Minibinder variants against an SRPBCC family protein

A methionine projects from a helix of the target, an SRPBCC family protein from Actinomycetota, in the middle of the site covered by an 86-residue helical minibinder. All structures and binding outcomes here were computed from models of the complex, and none was measured.

Target sequence: MAEDTTHQHSSPTESSDSNRAEPVEDGGFFVNVSRGSLREQILINKPASDVWKLVGAPERLSEWFPGIVESHVEGDVRTITTDAGNKLPEQILTIDPVAMRFQYRITAPIVKEHLGTVDVVALGDDSCLVLYSTDADPRTFALMISGASGTALEELKRIVEGL

Starting binder: SLSIKEVVDEFKKRYPPSDPQVKLASTFAEVVSKILEILLDGEDDEEEIDEEMEELSEVLEELSEKSGNYREVGRLAFHLFIMFLS

Computed backbone of the complex, before any changes:
């Protein structure tokens, strides 16, 4: 968090389509309602480590995310292939096996901002809570991805629990 | 793989014609079709795309609220999203 005192009067840095009179974007404020943040969650009745074997291995995404038939990882890029044959590269940002946190980013130009986060939180030795969050601009992508993520969490539960 | 029309048609089969959600699904398809036209024409009018994306977000939010099935609406929309990015 930035704690420095910034001078509110600055040269014009933002467009004048907001309610600001003189400064451009830098000193102005625009409520950006185009951003979205959505979270899916599921309780899995297995140890967190069992779930992390899948979540923390980005190349295994196709084993539990419906509609994805291939997940290829090279360096810090994961390229997913859909059942329609479409390919989407994603940047891997975080694989933290201590916290059991995986984060990634879709970088396609129409997606102005995106951060995907999957956390596996142990609830004792025999169960865990899985949180799958999407932050995106425009929020359209948060709405779309979060719907697919919820379905994926249901499938992850079924696979790990052996149902 | 599904086209935009096929996704809309599948949504309409799942909700009866008298259901307000069928009307929202038709609006969704129109907005997606407009976005595809802009992208396929190679005109990168960022302001026009932003306006259509905002309309799409409003439709998705309304569909999700009225259907009570956020995951299904998002899943169908995700299929369309992947088609955009390929």
């Amino acid at each position: 968090m930035a704690e420095d005192t910034t001078h509110q009067h600055s040269s014009p840095t933002e467009s004048s389509d907001s309610n600001r009179a003189e400064p451009v974007e830098d000193g102005g404020f625009f409520v950006n309602v185009s951003r979205g943040s959505l979270r899916e969650q599921i309780l899995i009745n297995k140890p967190a480590s069992d779930v992390w074997k899948l979540v923390g291995a980005p190349e295994r995404l196709s084993e539990w995310f419906p509609g994805i038939v291939e997940s290829h990882v090279e360096g810090d890029v994961r390229t997913i292939t859909t059942d329609a044959g479409n390919k989407l590269p994603e940047q891997i940002l975080t694989i933290d096996p201590v916290a059991m946190r995986f984060q990634y980013r879709i970088t396609a130009p129409i997606v102005k901002e995106h951060l995907g986060t999957v956390d596996v939180v142990a609830l004792g030795d025999d169960s865990c809570l899985v949180l799958y969050s999407t932050d995106a601009d425009p929020r359209t992508f948060a709405l779309m991805i979060s719907g697919a993520s919820g379905t994926a969490l249901e499938e992850l539960k079924r696979i790990v629990e052996g149902l | 793989s599904l086209s935009i029309k096929e996704v809309v048609d599948e949504f309409k089969k799942r909700y009866p014609p008298s259901d307000p959600q069928v009307k929202l699904a038709s609006t969704f398809a129109e907005v997606v079709s407009k976005i595809l036209e802009i992208l396929l024409d190679g005109e990168d009018d960022e302001e026009e795309i932003d306006e259509e994306m905002e309309e799409l977000s409003e439709v998705l939010e309304e569909l999700s609220e009225k259907s009570g099935n956020y995951r299904e609406v998002g899943r169908l929309a995700f299929h369309l999203f992947i088609m955009f990015l390929s």

That methionine, the target's Met144, lay against the binder's Leu60, Ala77, Phe78 and Phe81. The starting design was the first running best, and each variant was made from the running best and compared with it.

Variant 1. Asp50Asn/Arg71Gln removed charges from the binder's third and fourth helices. Asp50 had formed a salt bridge with the target's Lys112, and Arg71 with its Glu40 and Glu154. The pair was predicted to weaken binding and was dropped. Asn50 only grazed Lys112, while Gln71 hydrogen-bonded to Glu154. The small amides probably offered too little in exchange for the lost charge pairing.

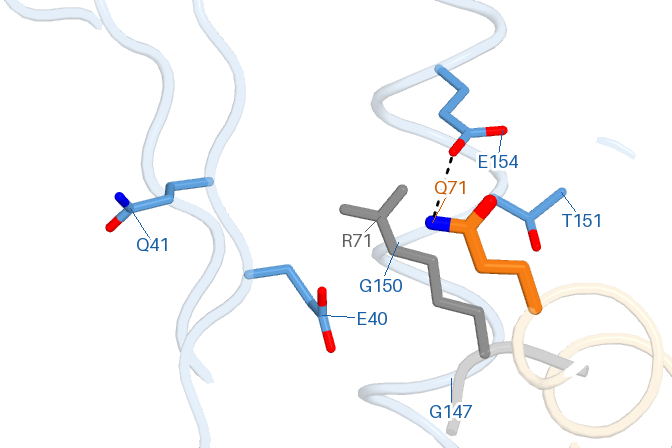
Arg71Gln near the target's Glu40, Gly150 and Glu154, with the old side chain gray, the new one orange and target residues blue. Dashes in these pictures mark polar contacts in a single prediction; the text counts only contacts that most of the models share.

Variant 2. Ser1Lys/Leu56Arg changed the binder's first residue, which brushed the target's Ala84, and a third-helix leucine resting on its Thr140. Predicted binding weakened sharply, and the variant was discarded. No reliable bound arrangement emerged. Arginine may have been hard to accommodate in the leucine's nonpolar niche, though it was not tested alone.

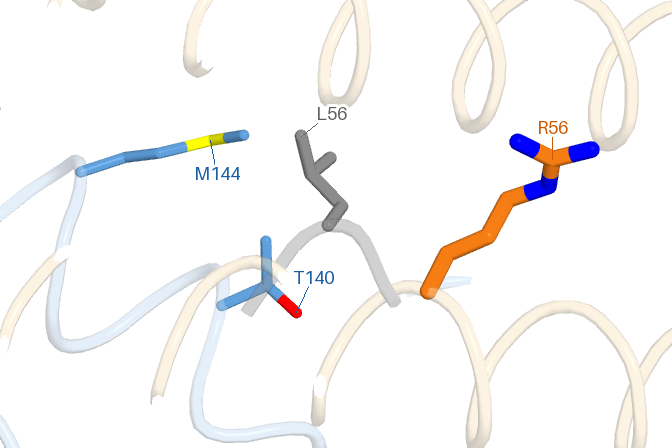
Leu56Arg beside the target's Thr140 and Met144, with the variant laid onto the earlier design's pose.

Variant 3. Glu54Phe/Arg75Lys replaced a third-helix glutamate paired with the target's Arg139 and a fourth-helix arginine lying against its Thr151. Predicted binding hardly moved, so the running best stayed. Phe54 leaned on the target's Val33 and Arg139, and Lys75 on Ala148 and Thr151. The binder's Ser57 shifted its hydrogen bonding from Thr140 to Arg139. New packing may have offset the lost salt bridge.

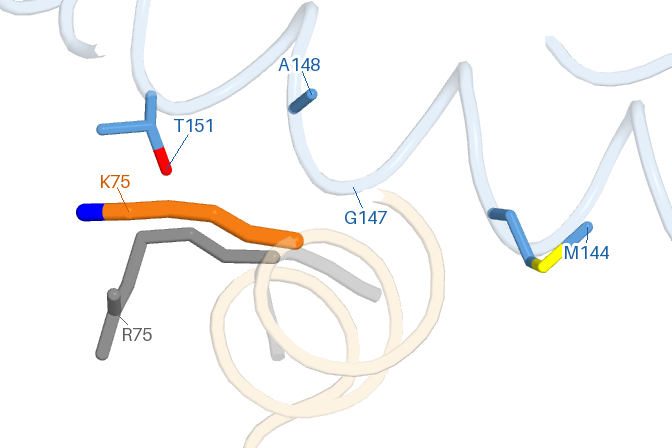
Arg75Lys near the target's Gly147, Ala148 and Thr151.

Variant 4. Asp50Glu/Ser57Asn lengthened the partner of the target's Lys112 and replaced a third-helix serine hydrogen-bonded to its Thr140. The swaps left predicted binding about level and were not kept. Glu50 still paired with Lys112 but approached the target's like-charged Asp137, and Asn57 touched Thr140 without hydrogen bonds. The binder's Glu61 lost its salt bridge to Arg139, while its Tyr70 gained contact with the target's Leu143, perhaps balancing the losses.

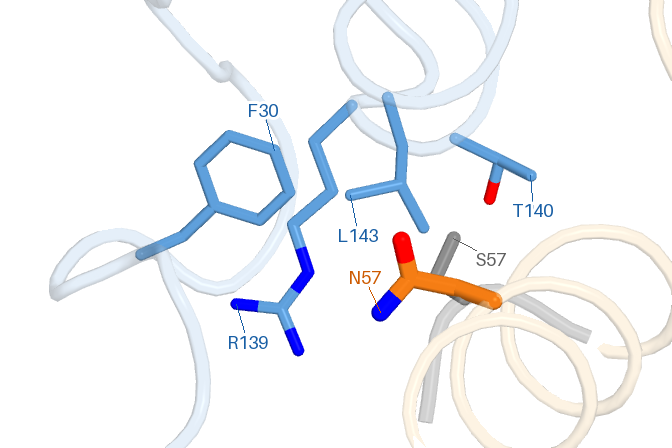
Ser57Asn beside the target's Arg139, Thr140 and Leu143.

Variant 5. Ala77Glu/Met83Val altered fourth-helix residues, of which Ala77 sat against the target's Met144 and Met83 skimmed its Asn86. A large loss of binding was predicted, and both swaps were dropped. The model could not place the binder with confidence. A likely cause was the bigger, charged glutamate crowding a nonpolar contact, but the valine could have contributed.

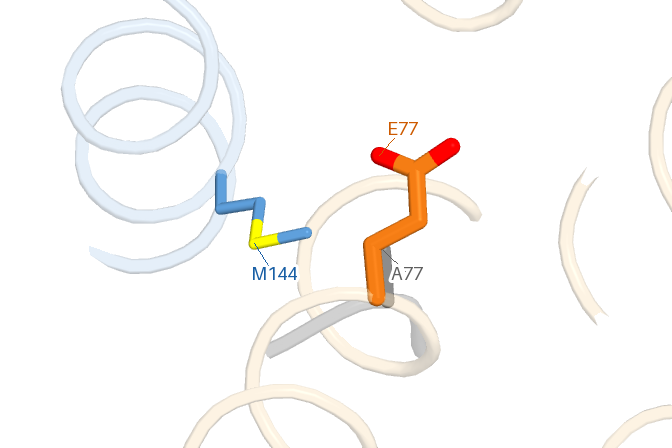
Ala77Glu next to the target's Met144.

Variant 6. Phe81Tyr/Ser86Ala added a hydroxyl to a fourth-helix ring that lay on the target's Phe141 and Met144, and took one from the binder's last residue, which hydrogen-bonded to the target's Asn86. This was predicted to weaken binding greatly and was set aside. The complex had no dependable geometry. Burying a hydroxyl among hydrophobic side chains is costly, which may explain the result.

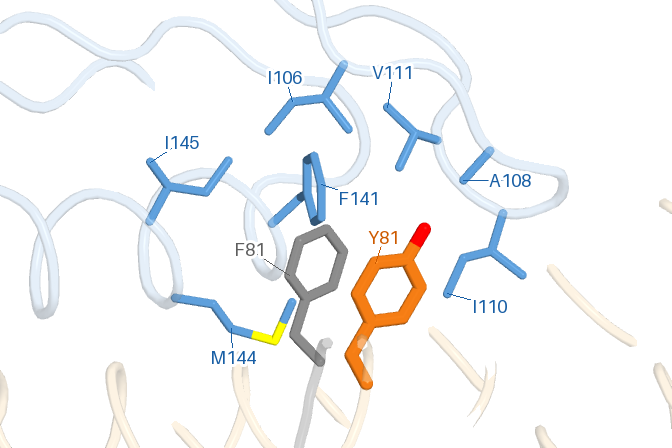
Phe81Tyr among the target's Ile110, Val111, Phe141, Met144 and Ile145.

Variant 7. Leu60Val/Arg71Val shortened a third-helix leucine touching the target's Leu143 and Met144, along with the arginine bridging its Glu40 and Glu154. Predicted binding fell steeply, leaving the running best in place. The binder's position became uncertain. Valine has a short reach and suits helices less well than either original residue, so both sites may have suffered.

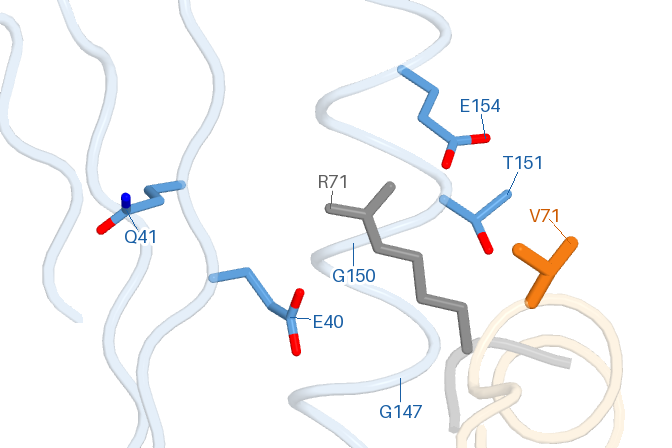
Arg71Val near the target's Glu40, Gly150 and Glu154.

Variant 8. Leu60Asn/Phe81Met changed binder residues that both contacted the target's Met144, with Leu60 also on Leu143 and Phe81 on Phe141. Binding was predicted to be far weaker, and neither swap was kept. No convincing complex formed in the model. A polar amide and a flexible chain in place of a ring plausibly covered this hydrophobic patch poorly.

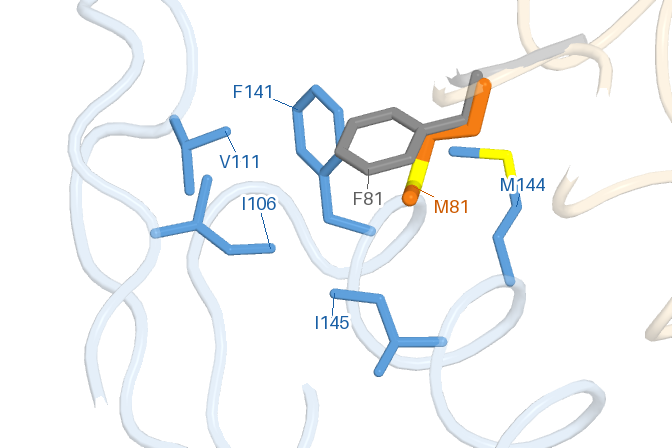
Phe81Met beside the target's Phe141, Met144 and Ile145.

Variant 9. Leu60Asn/Ala77Val combined the same asparagine with a bulkier replacement for the alanine facing the target's Met144. This too was predicted to weaken binding severely and was discarded. Docking was again unresolved. Every replacement of the binder's Leu60 had accompanied a large loss, suggesting a need for its length and nonpolar character, although a second swap was always present.

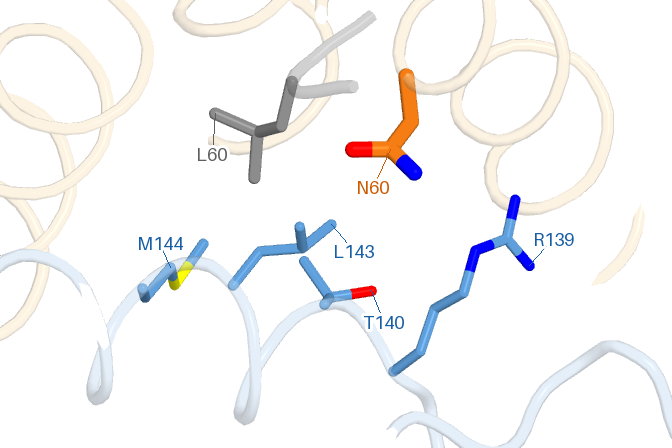
Leu60Asn near the target's Thr140, Leu143 and Met144, with the variant laid onto the earlier design's pose.

Variant 10. Arg75Ser/Phe78Leu reduced two fourth-helix side chains. Arg75 had rested on the target's Thr151, and Phe78 on its Met144 and Ile145. The pair was predicted to strengthen binding and became the running best. Ser75 hydrogen-bonded to the backbone of the target's Gly147 and Ala148, Leu78 kept the ring's partners, and the binder's Glu46 gained a salt bridge with Lys112. Smaller side chains may have let the helices fit together better, though neither swap could be credited alone.

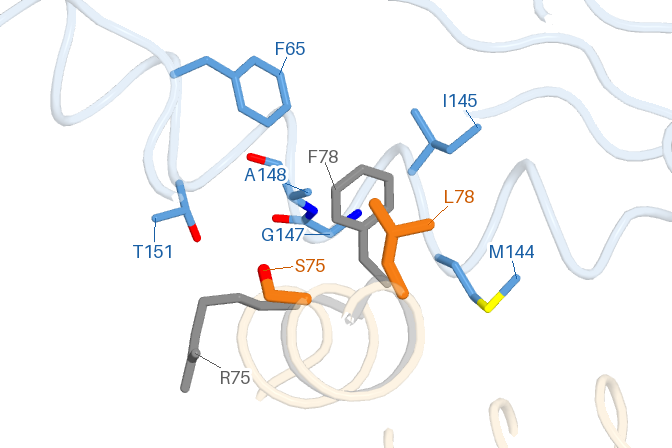
Phe78Leu and Arg75Ser facing the target's Met144, Ile145, Gly147, Ala148 and Thr151.

Variant 11. Met53Phe/Glu61Leu changed the third helix, where Met53 lay on the target's Pro138, Thr140 and Phe141, and Glu61 paired with Arg139 and touched Leu143. Predicted binding was essentially unchanged, and the running best stood. Phe53 kept the methionine's contacts and reached the target's Ile110, while Leu61 retained only Leu143. The salt bridge appeared dispensable in this combination.

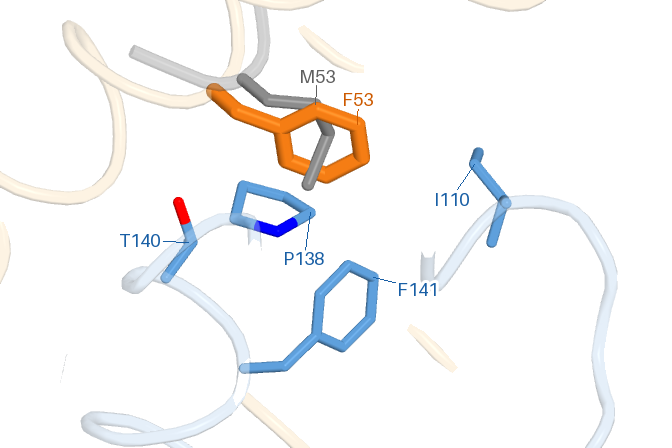
Met53Phe among the target's Ile110, Pro138, Thr140 and Phe141.

Variant 12. Phe28Gln/Ile35Asp put polar residues into the binder's second helix, where Phe28 touched the target's Met144 and Ile35 grazed its Ile110. Weaker binding was predicted, so the swaps were dropped. Neither new residue held a consistent target contact, and the binder's Glu46 lost its pairing with Lys112. Less hydrophobic cover, or looser packing within the binder, could have been responsible.

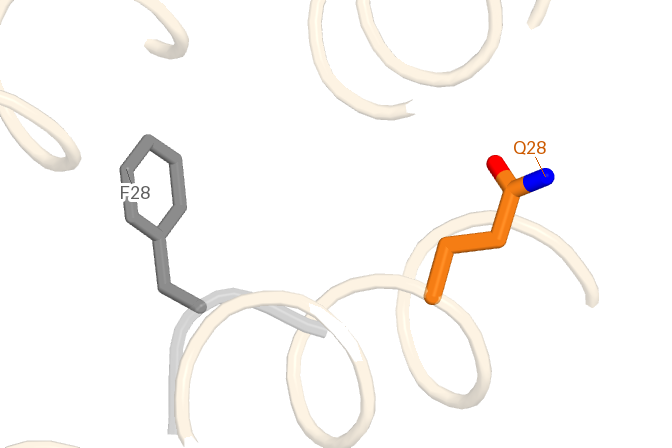
Phe28Gln, with the old binder laid onto the new pose and no target residue close enough to be drawn.

Variant 13. Leu39Tyr/Tyr70Phe changed a second-helix leucine with no lasting target contact and a fourth-helix tyrosine just brushing the target's Gly147. Together they were predicted to strengthen binding, making this the running best. Tyr39 reached the target's Ile110, and Phe70 settled against its Glu40, Leu143, Ser146 and Gly147. The binder's Ser75 gained a hydrogen bond to Thr151, while Leu60 lost contact with Leu143 and Ser86 its hydrogen bond to the target's Asn86. The rings probably helped by widening the buried surface, in unknown shares.

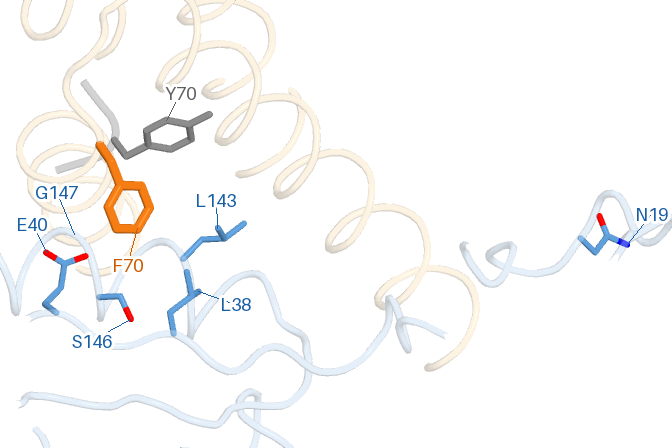
Tyr70Phe near the target's Leu38, Glu40, Leu143, Ser146 and Gly147.

Variant 14. Arg71Gln/Gly74Tyr altered the fourth helix. Besides its salt bridges, Arg71 now hydrogen-bonded to the backbone of the target's Gln41, while Gly74 lay close over its Leu143, Met144, Gly147 and Ala148. Predicted binding dropped heavily, and the variant was discarded. Gln71 hydrogen-bonded to Glu40 and Tyr74 pressed on Leu143 and Met144, but the binder's Phe70 lost Leu143 and Ser146. A ring in the glycine's narrow space may have disturbed the fit, compounding the loss of arginine.

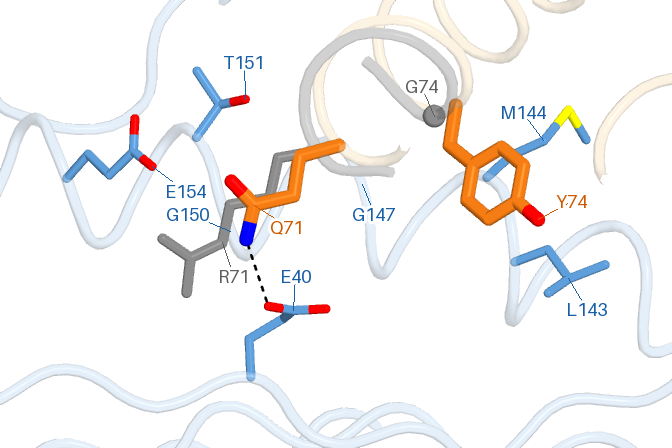
Arg71Gln and Gly74Tyr near the target's Glu40, Leu143, Met144, Gly147 and Glu154.

Variant 15. Met53Phe/Arg71Tyr put rings in place of the methionine on the target's Pro138, Thr140 and Phe141 and the arginine between its Glu40 and Glu154. No appreciable change in binding was predicted, and neither was adopted. Phe53 again reached Ile110. Tyr71 hydrogen-bonded to Glu40 and lay along the target's Gly150 and Glu154. A large side chain with a polar tip could apparently stand in for arginine, at least alongside Phe53.

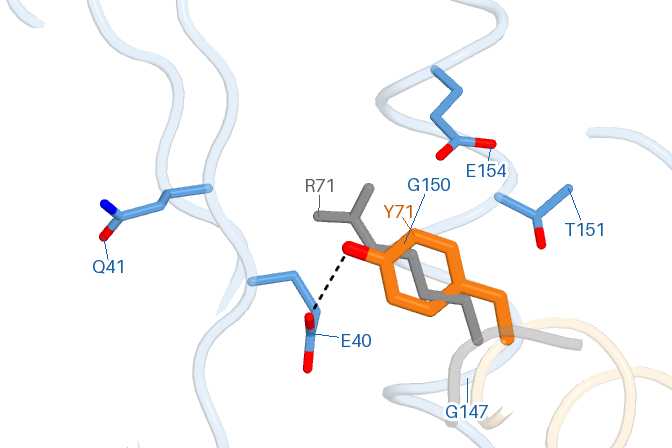
Arg71Tyr near the target's Glu40, Gly150 and Glu154.

Variant 16. Met53Phe/Ser86Asn joined the same swap over the target's Phe141 to a change in the binder's terminal serine, now only skimming the target's Asn86. Predicted binding held steady, and the running best was retained. Phe53 added Ile110 once more, the new asparagine stayed marginal, and the binder's Leu60 regained Leu143. The extra contact at position 53 seemed to bring no net benefit.

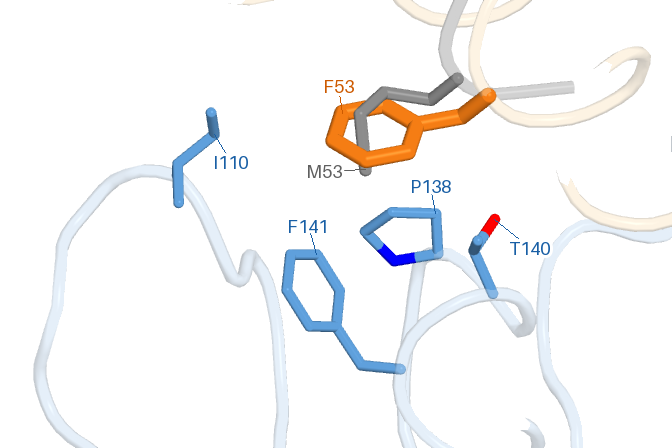
Met53Phe beside the target's Ile110, Pro138, Thr140 and Phe141.

Variant 17. Glu61Asp/Ser75Ala shortened the acid paired with the target's Arg139 and removed the hydroxyl bonded to its Gly147 backbone and Thr151. The variant was predicted to bind about as well as the running best and was not kept. Asp61 preserved the salt bridge but left the target's Leu143, which the binder's Leu60 regained. Ala75 nestled against the target's Ala148. Small size may therefore have mattered more than hydrogen bonding at position 75.

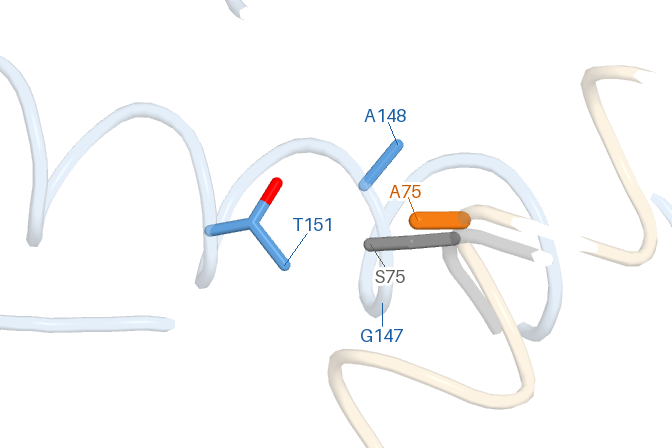
Ser75Ala facing the target's Gly147, Ala148 and Thr151.

The best design overall was variant 13, carrying Leu39Tyr/Tyr70Phe/Arg75Ser/Phe78Leu. It was predicted to bind far more strongly than the starting design, with a confidently modelled interface.

Final binder: SLSIKEVVDEFKKRYPPSDPQVKLASTFAEVVSKILEIYLDGEDDEEEIDEEMEELSEVLEELSEKSGNFREVGSLALHLFIMFLS

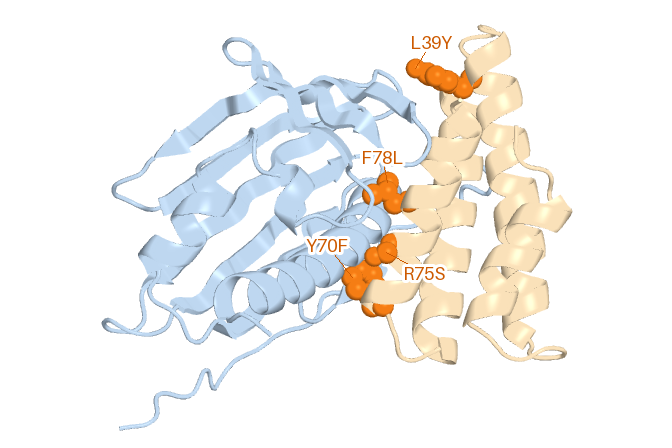
The whole final complex, with the target pale blue, the binder pale orange and side chains that differ from the start as orange spheres.

Because swaps always came in pairs, preferences at single positions remained inferences. The predictions favored a closely fitted nonpolar core over the target's Thr140, Phe141, Met144 and Ile145, supplied by the binder's Leu56, Leu60, Ala77, Leu78 and Phe81, with methionine or phenylalanine at 53. Facing the target's Gly147 and Ala148, they favored small binder residues, glycine at 74 and serine or alanine at 75. On the flanks they favored rings, with the binder's Tyr39 on the target's Ile110 and Phe70 beside its Leu143 and Ser146.

At the rim, the predictions favored an acid at binder position 50 for the target's Lys112, and arginine or tyrosine at 71 for its Glu40 and Glu154. Binder positions 54, 57 and 61, around the target's Arg139, were more forgiving. The changes to avoid, as modelled, were added charge or polarity at binder positions 28, 35, 56, 60, 77 and 81, bulk at 74 or 77, loss of the ring at 81, and shorter side chains at 60 or 71.